The binder covers a largely helical surface of the regulatory protein RecX, where exposed hydrophobic side chains lie among charged ones. Outcomes here come from computed scores of modelled structures, and neither the structures nor the affinities are measured.

Target sequence: MPMKRRPGPDDPAKPKRSAYDKALGLLARREHSRKELKTKLRQGGYEGEETTDAIDRLGEQHYQDDDRFAEVLLRSRISQGYGPMRLRVELKSHGLADARIRELMDEAEVDWDASAAAQLRRRYGGAGTSDPAERNRRAQFLLRRGFAAATVRRVTHADVDEAADDIS

Starting binder: GLTKKQIKAIERYLKQMEFYAKKVKKLEKEFAKGKDKEYYQTQIDEAKIDYNVVKLNLNEELEEIKKQ

The starting binder has two helices. On the second, I49, N52, V53 and L56 cover a target patch formed by M85, R86, V89 and E90, while E46, E60 and E61 form salt bridges with target R86, R88 and R153, respectively. On the first, Q16 hydrogen-bonds to target Q140. Each variant carries mutations in the binder and is compared with the template, the best design up to that point.

## Variant 1

N57Q gives a far better predicted binder and becomes the template. On the second helix, N57 only grazes target M85, L143 and F147 to A149. Q57 rests against M85 and hydrogen-bonds to the target backbone at L143 and F147, so the extra methylene probably brings the amide within reach of these partners. Binder R12 also gains contact with target A164.

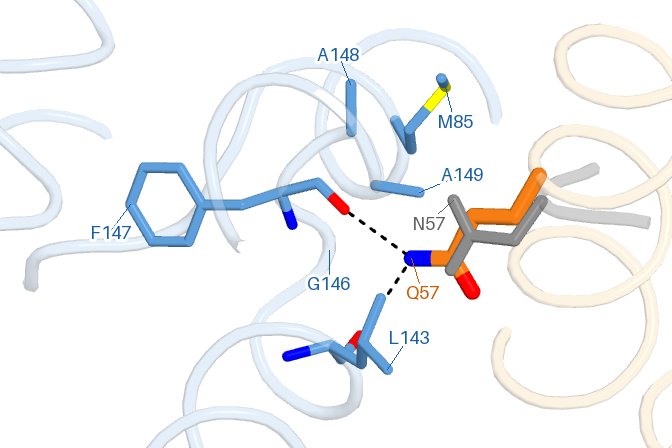
N57Q near target M85, L143 and F147, with the old side chain in gray, the new one in orange and target residues in blue. Each close-up shows one of several predicted models, with close polar atoms joined by dashes; the description keeps to bonds found in a majority of the models.

## Variant 2

With F31L, N52H, L56F and Q57F, predicted binding is greatly reduced, and the binder cannot be placed reliably. Phenylalanine cannot make the side-chain hydrogen bonds of Q57, and rings replace N52 and L56, which lie against target V89 and M85. Lost bonds and crowding are both plausible causes.

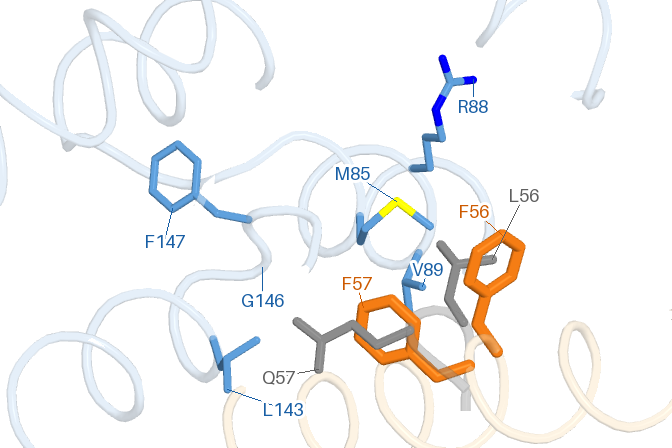
Q57F and L56F near target M85, V89, L143 and F147.

## Variant 3

R12K, F31K, L56F and E61A make the modelled interaction much weaker. A61 gives up the salt bridge to target R153, and K12 trades target A164 for glancing contacts. F56 still meets target M85 and adds R88, but neighbouring Q57 loses its bond to the target F147 backbone, perhaps displaced by the ring. Position 31 stays unengaged.

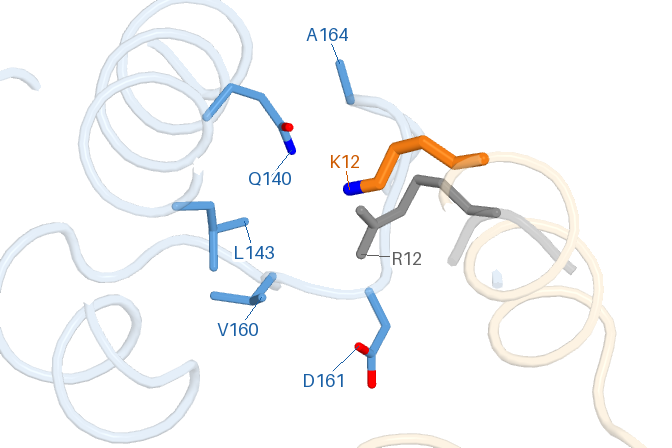
R12K near target Q140, L143 and A164.

## Variant 4

R12Q with T42D is predicted to be beneficial, and the pair enters the template. On the first helix, Q12 leaves target A164 and brushes Q140, while binder Q16 regains its hydrogen bond to Q140. Neither T42 nor D42, on the second helix, holds a consistent contact. Both mutations lower the binder's charge, which may suit the arginines on this surface, but their effects are not separated.

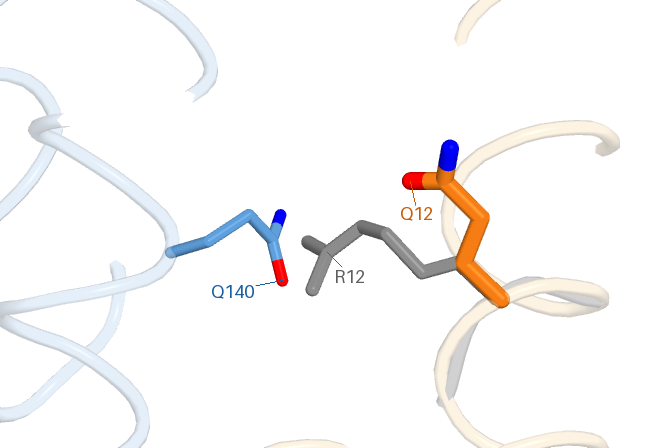
R12Q near target Q140, with the old binder overlaid on the new pose.

## Variant 5

The combination of F31L, I49V, E60K and E64D is a much poorer predicted binder. The shorter V49 keeps target R86 and E90 but loses V89, L31 loosens from target Q43, and K60 stays against target M85. The binder moves, gaining salt bridges to target K22 and R30 but losing contacts made by its Q16, N52 and V53. The new charge pairs apparently do not compensate.

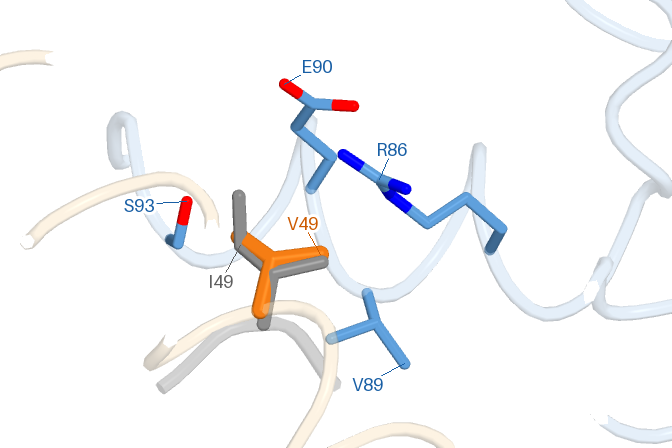
I49V near target R86, V89 and E90.

## Variant 6

Y13S, Q16S, E46P and E60R sharply reduce predicted binding, leaving no dependable model of the complex. Serine is probably too short to replace Q16 at target Q140. P46 removes a salt bridge with target R86 and may distort the second helix, while R60 puts a positive charge near target R88.

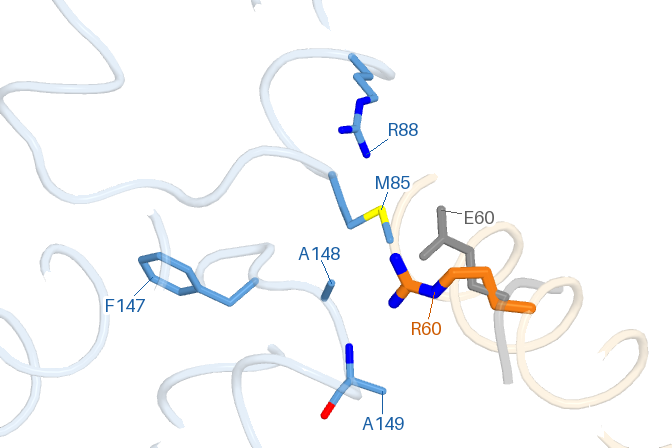
E60R near target M85 and R88, with the variant overlaid on the earlier design's pose.

## Variant 7

V53L, L56R, E60M and E64W are together predicted to be strongly deleterious, and the binder's position becomes uncertain. In the template, V53, L56 and E60 all meet target M85. Enlarging V53 may crowd this patch, and R56 brings a charge to a hydrophobic contact.

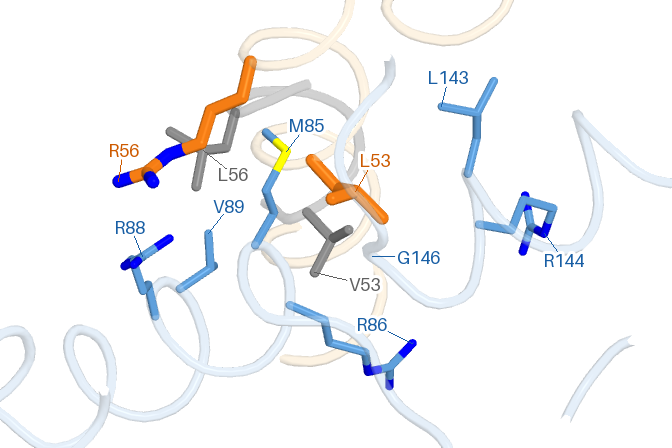
V53L and L56R near target M85, R86, R88 and V89.

## Variant 8

F31M leaves predicted binding essentially unchanged, and the template is retained. Late in the first helix, F31 lies against target Q43, which M31 only skims. The aromatic contact therefore seems to contribute little.

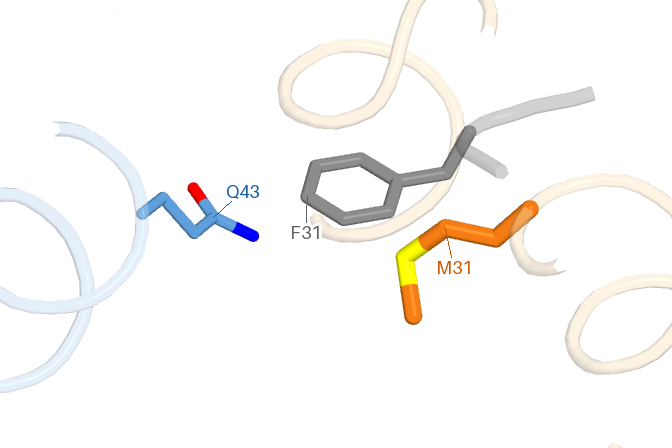
F31M near target Q43.

## Variant 9

With Q16W, E38R, D42N and L56R, the modelled interaction gets far weaker. The binder adopts another pose, with W16 against target L24, L27, A28 and Y63 instead of Q140, and R56 paired with target D21 instead of covering M85. R38 loses the salt bridge that E38 makes with target K40, and N42 finds no partner. These new contacts appear to be a poor substitute for the original site.

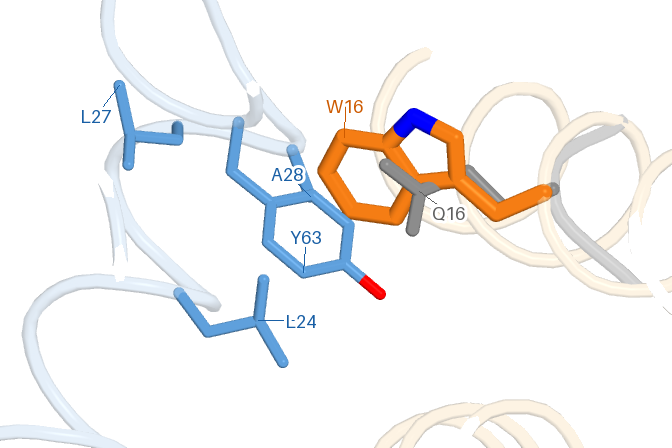
Q16W near target L24, L27, A28 and Y63, with the old binder overlaid on the new pose.

## Variant 10

Q41E, Q57E, E61R and E64Q yield a far poorer predicted binder. E41 adds a salt bridge to target R42, R61 exchanges target R153 for D161, and Q64 grazes R153. E57 touches target M85 but makes no backbone hydrogen bonds, plausibly because a carboxylate cannot donate to carbonyl oxygens as the glutamine amide can. Binder Q16 also loses its bond to target Q140.

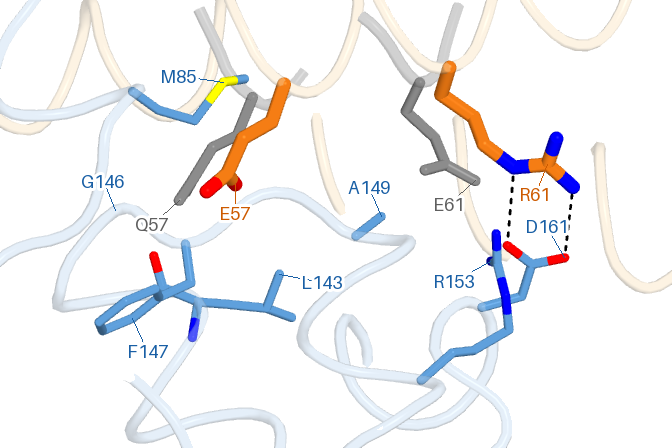
Q57E and E61R near target L143, F147, R153 and D161.

## Variant 11

Predicted binding falls steeply with F31T, E46Q, N52F and E60M, and no credible pose emerges. Q46 removes the charge that pairs with target R86, and F52 adds bulk beside target V89. T31 and M60 alter contacts with target Q43 and M85. No single cause can be assigned.

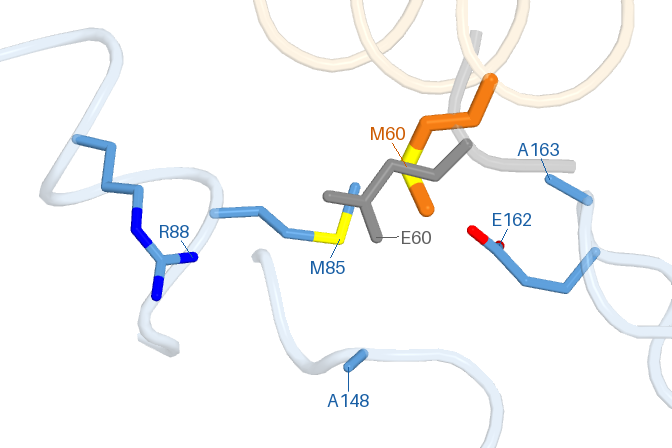
E60M near target M85 and R88.

## Variant 12

F31K, D50Q, L56I and E60F are predicted to be highly deleterious, with no well-defined complex. Binder D50 forms another salt bridge with target R86, which neutral glutamine cannot retain. I56 and F60 both reshape the surface facing target M85, and K31 removes the ring at target Q43.

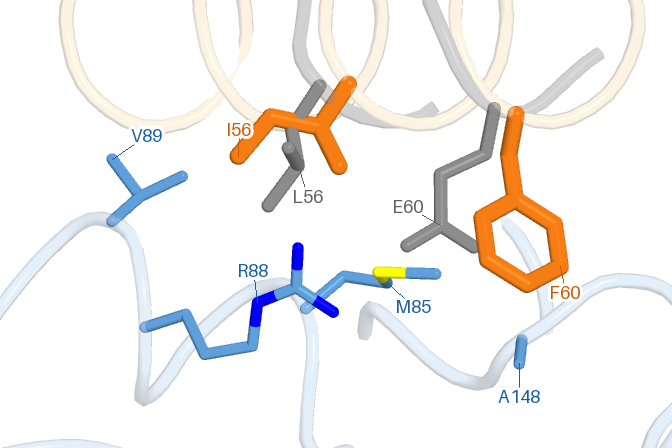
L56I and E60F near target M85, R88 and V89.

## Variant 13

E60N alone is a poorer predicted binder. E60 lies against target M85, whereas the shorter asparagine hardly reaches it, and the distant bond between binder Q16 and target Q140 disappears. In this template, the longer side chain may help hold the binder's orientation.

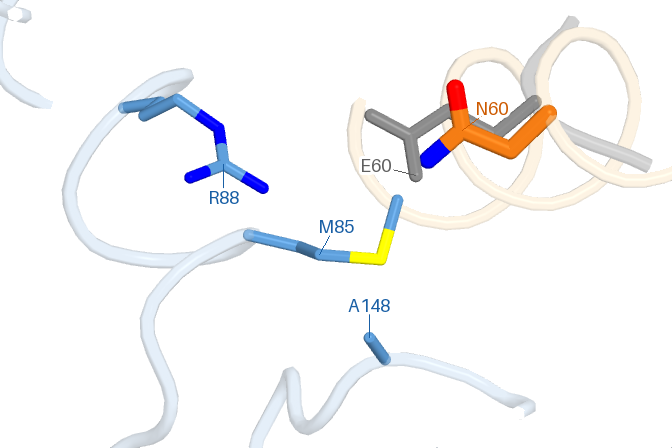
E60N near target M85, R88 and A148.

## Variant 14

Y13E makes the modelled interaction weaker. On the first helix, Y13 makes light contact with target L143 and A149, while E13 engages nothing consistently, and nearby Q16 loses its bond to target Q140. A carboxylate probably suits these nonpolar neighbours less well than a ring.

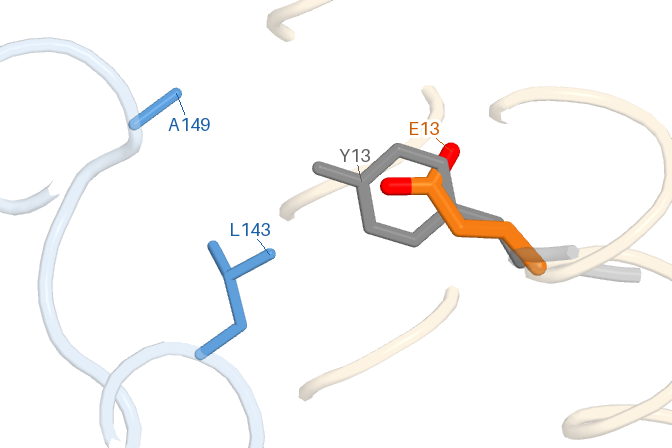
Y13E near target L143 and A149.

## Variant 15

L56I greatly reduces predicted binding. I56 still meets target M85, but binder V53 loses its contact with M85 and binder E61 its salt bridge with target R153. Because the two side chains are isomers, shape is the likely cause: branching close to the backbone may change how the helix sits. This sensitivity could also contribute to the earlier losses involving position 56.

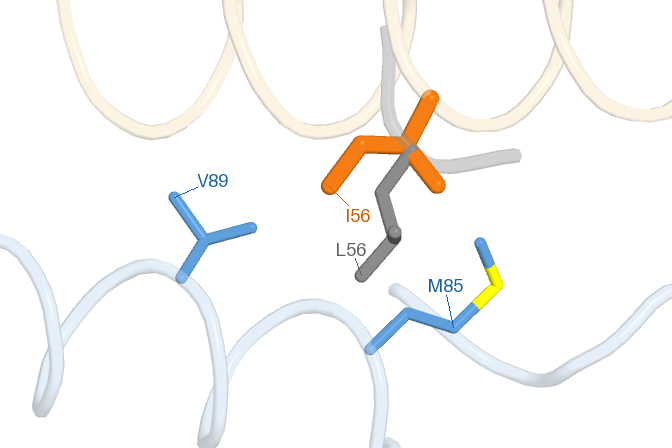
L56I near target M85 and V89.

## Variant 16

K5F, E30K, E38D and E60N together improve predicted binding, and all pass into the template. Where E38 pairs with target K40, D38 pairs with target K22 and lies against L26 and K40. Positions 5 and 30 have no lasting contacts before or after, and N60 only brushes target M85.

The binder settles slightly differently or further along the surface, with D42 pairing with target R30, Y13 resting on L143 and Q16 on R144. It gives up the contacts of N52 with target V89, V53 with M85 and E61 with R153. Since E60N is unfavourable alone, the gain probably depends on the other mutations. D38 is the most direct candidate, but it is not tested separately.

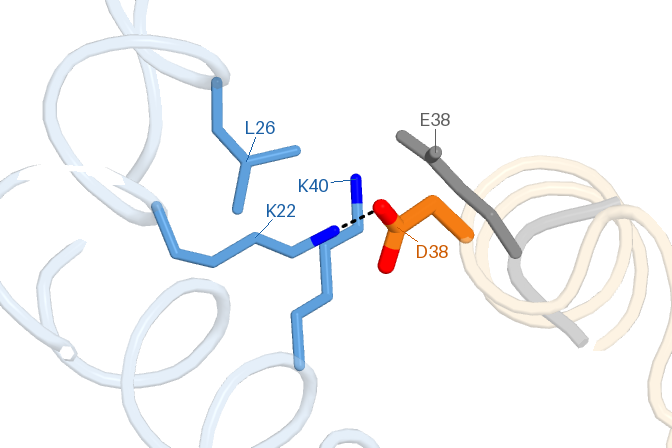
E38D near target K22, L26 and K40.

## Variant 17

D38S, D42S, E46N and D50A produce a much poorer predicted binder that cannot be positioned with confidence. In the template, D38 pairs with target K22, D42 with R30 and K40, and D50 with R86, which E46 only grazes. Neutralizing this acidic stripe of the second helix probably removes much of its attraction to the basic target surface.

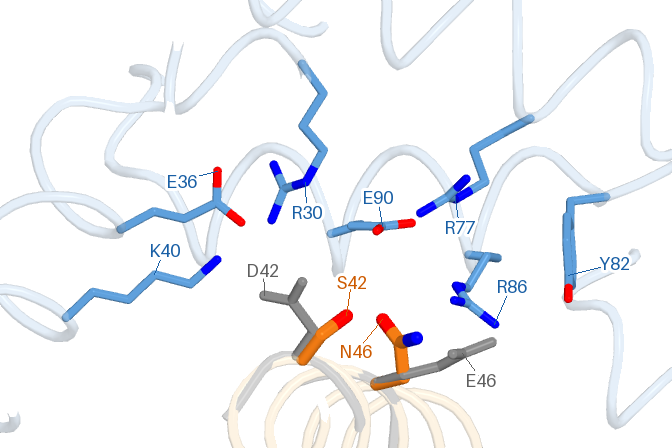
E46N and D42S near target R30, K40 and R86, with the variant overlaid on the earlier design's pose.

## Variant 18

The binder mutations Q43E and K48E are predicted to be neutral and are not kept. Neither second-helix position engages the target before or after, suggesting that added negative charge does little without a nearby partner.

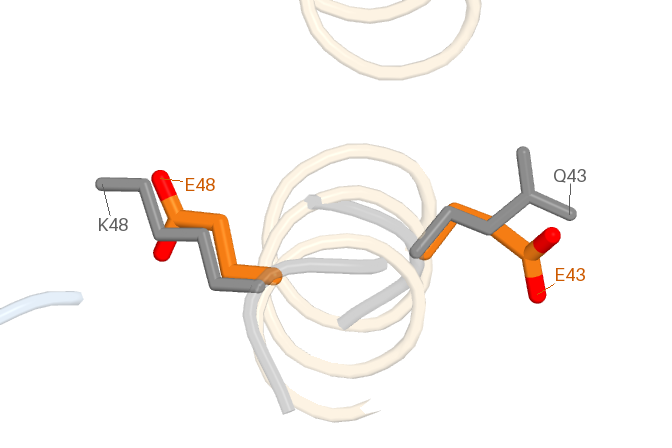
Q43E and K48E, with no target residue close enough to be drawn.

## Variant 19

With K35N, the modelled interaction stays about the same, so the template stands. Neither side chain at this position, in the loop between the helices, holds a contact with the target. Binder Q41 gains a hydrogen bond to target Q43 without evident benefit.

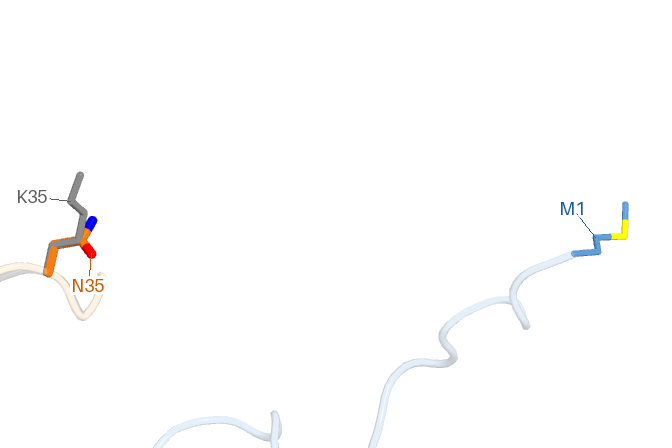
K35N shown with target M1.

## The final design and the target's preferences

The best design is variant 16, which carries K5F, R12Q, E30K, E38D, T42D, N57Q and E60N. It is a far better predicted binder than the starting design, and its interface is modelled with confidence.

Final binder: GLTKFQIKAIEQYLKQMEFYAKKVKKLEKKFAKGKDKDYYQDQIDEAKIDYNVVKLQLNNELEEIKKQ

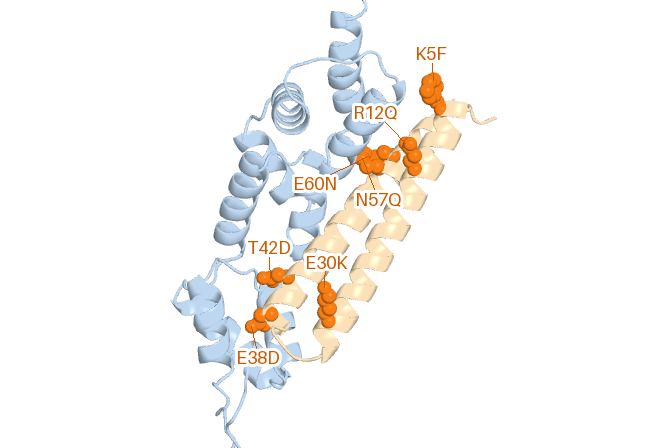
The final complex, with the target in pale blue, the binder in pale orange and side chains that differ from the start as orange spheres.

The predictions favor glutamine at binder position 57, where it reaches the target backbone at L143 and F147, and leucine at 56 against target M85. Single mutations support both choices. Beside them, the aliphatic I49 and V53 cover target R86 and V89, although they are only varied in combinations.

The predictions also favor acidic side chains at binder positions 38, 42 and 50, facing target K22, R30, K40 and R86, on evidence that applies to the group. On the first helix, they favor the ring of Y13 against target L143, with the amides of Q12 and Q16 hydrogen-bonding to target Q140. Binder positions 35, 43 and 48 tolerate the changes tried, position 31 accepts methionine, and the effect of asparagine at 60 appears to depend on context.

The changes to avoid, by these predictions, are isoleucine at 56, glutamate at 13 and wholesale removal of the acidic stripe. Bulky or charged replacements at 56 and 57 also appear only in much poorer predicted binders, and salt bridges gained elsewhere do not appear to offset the loss of the backbone hydrogen bonds at 57.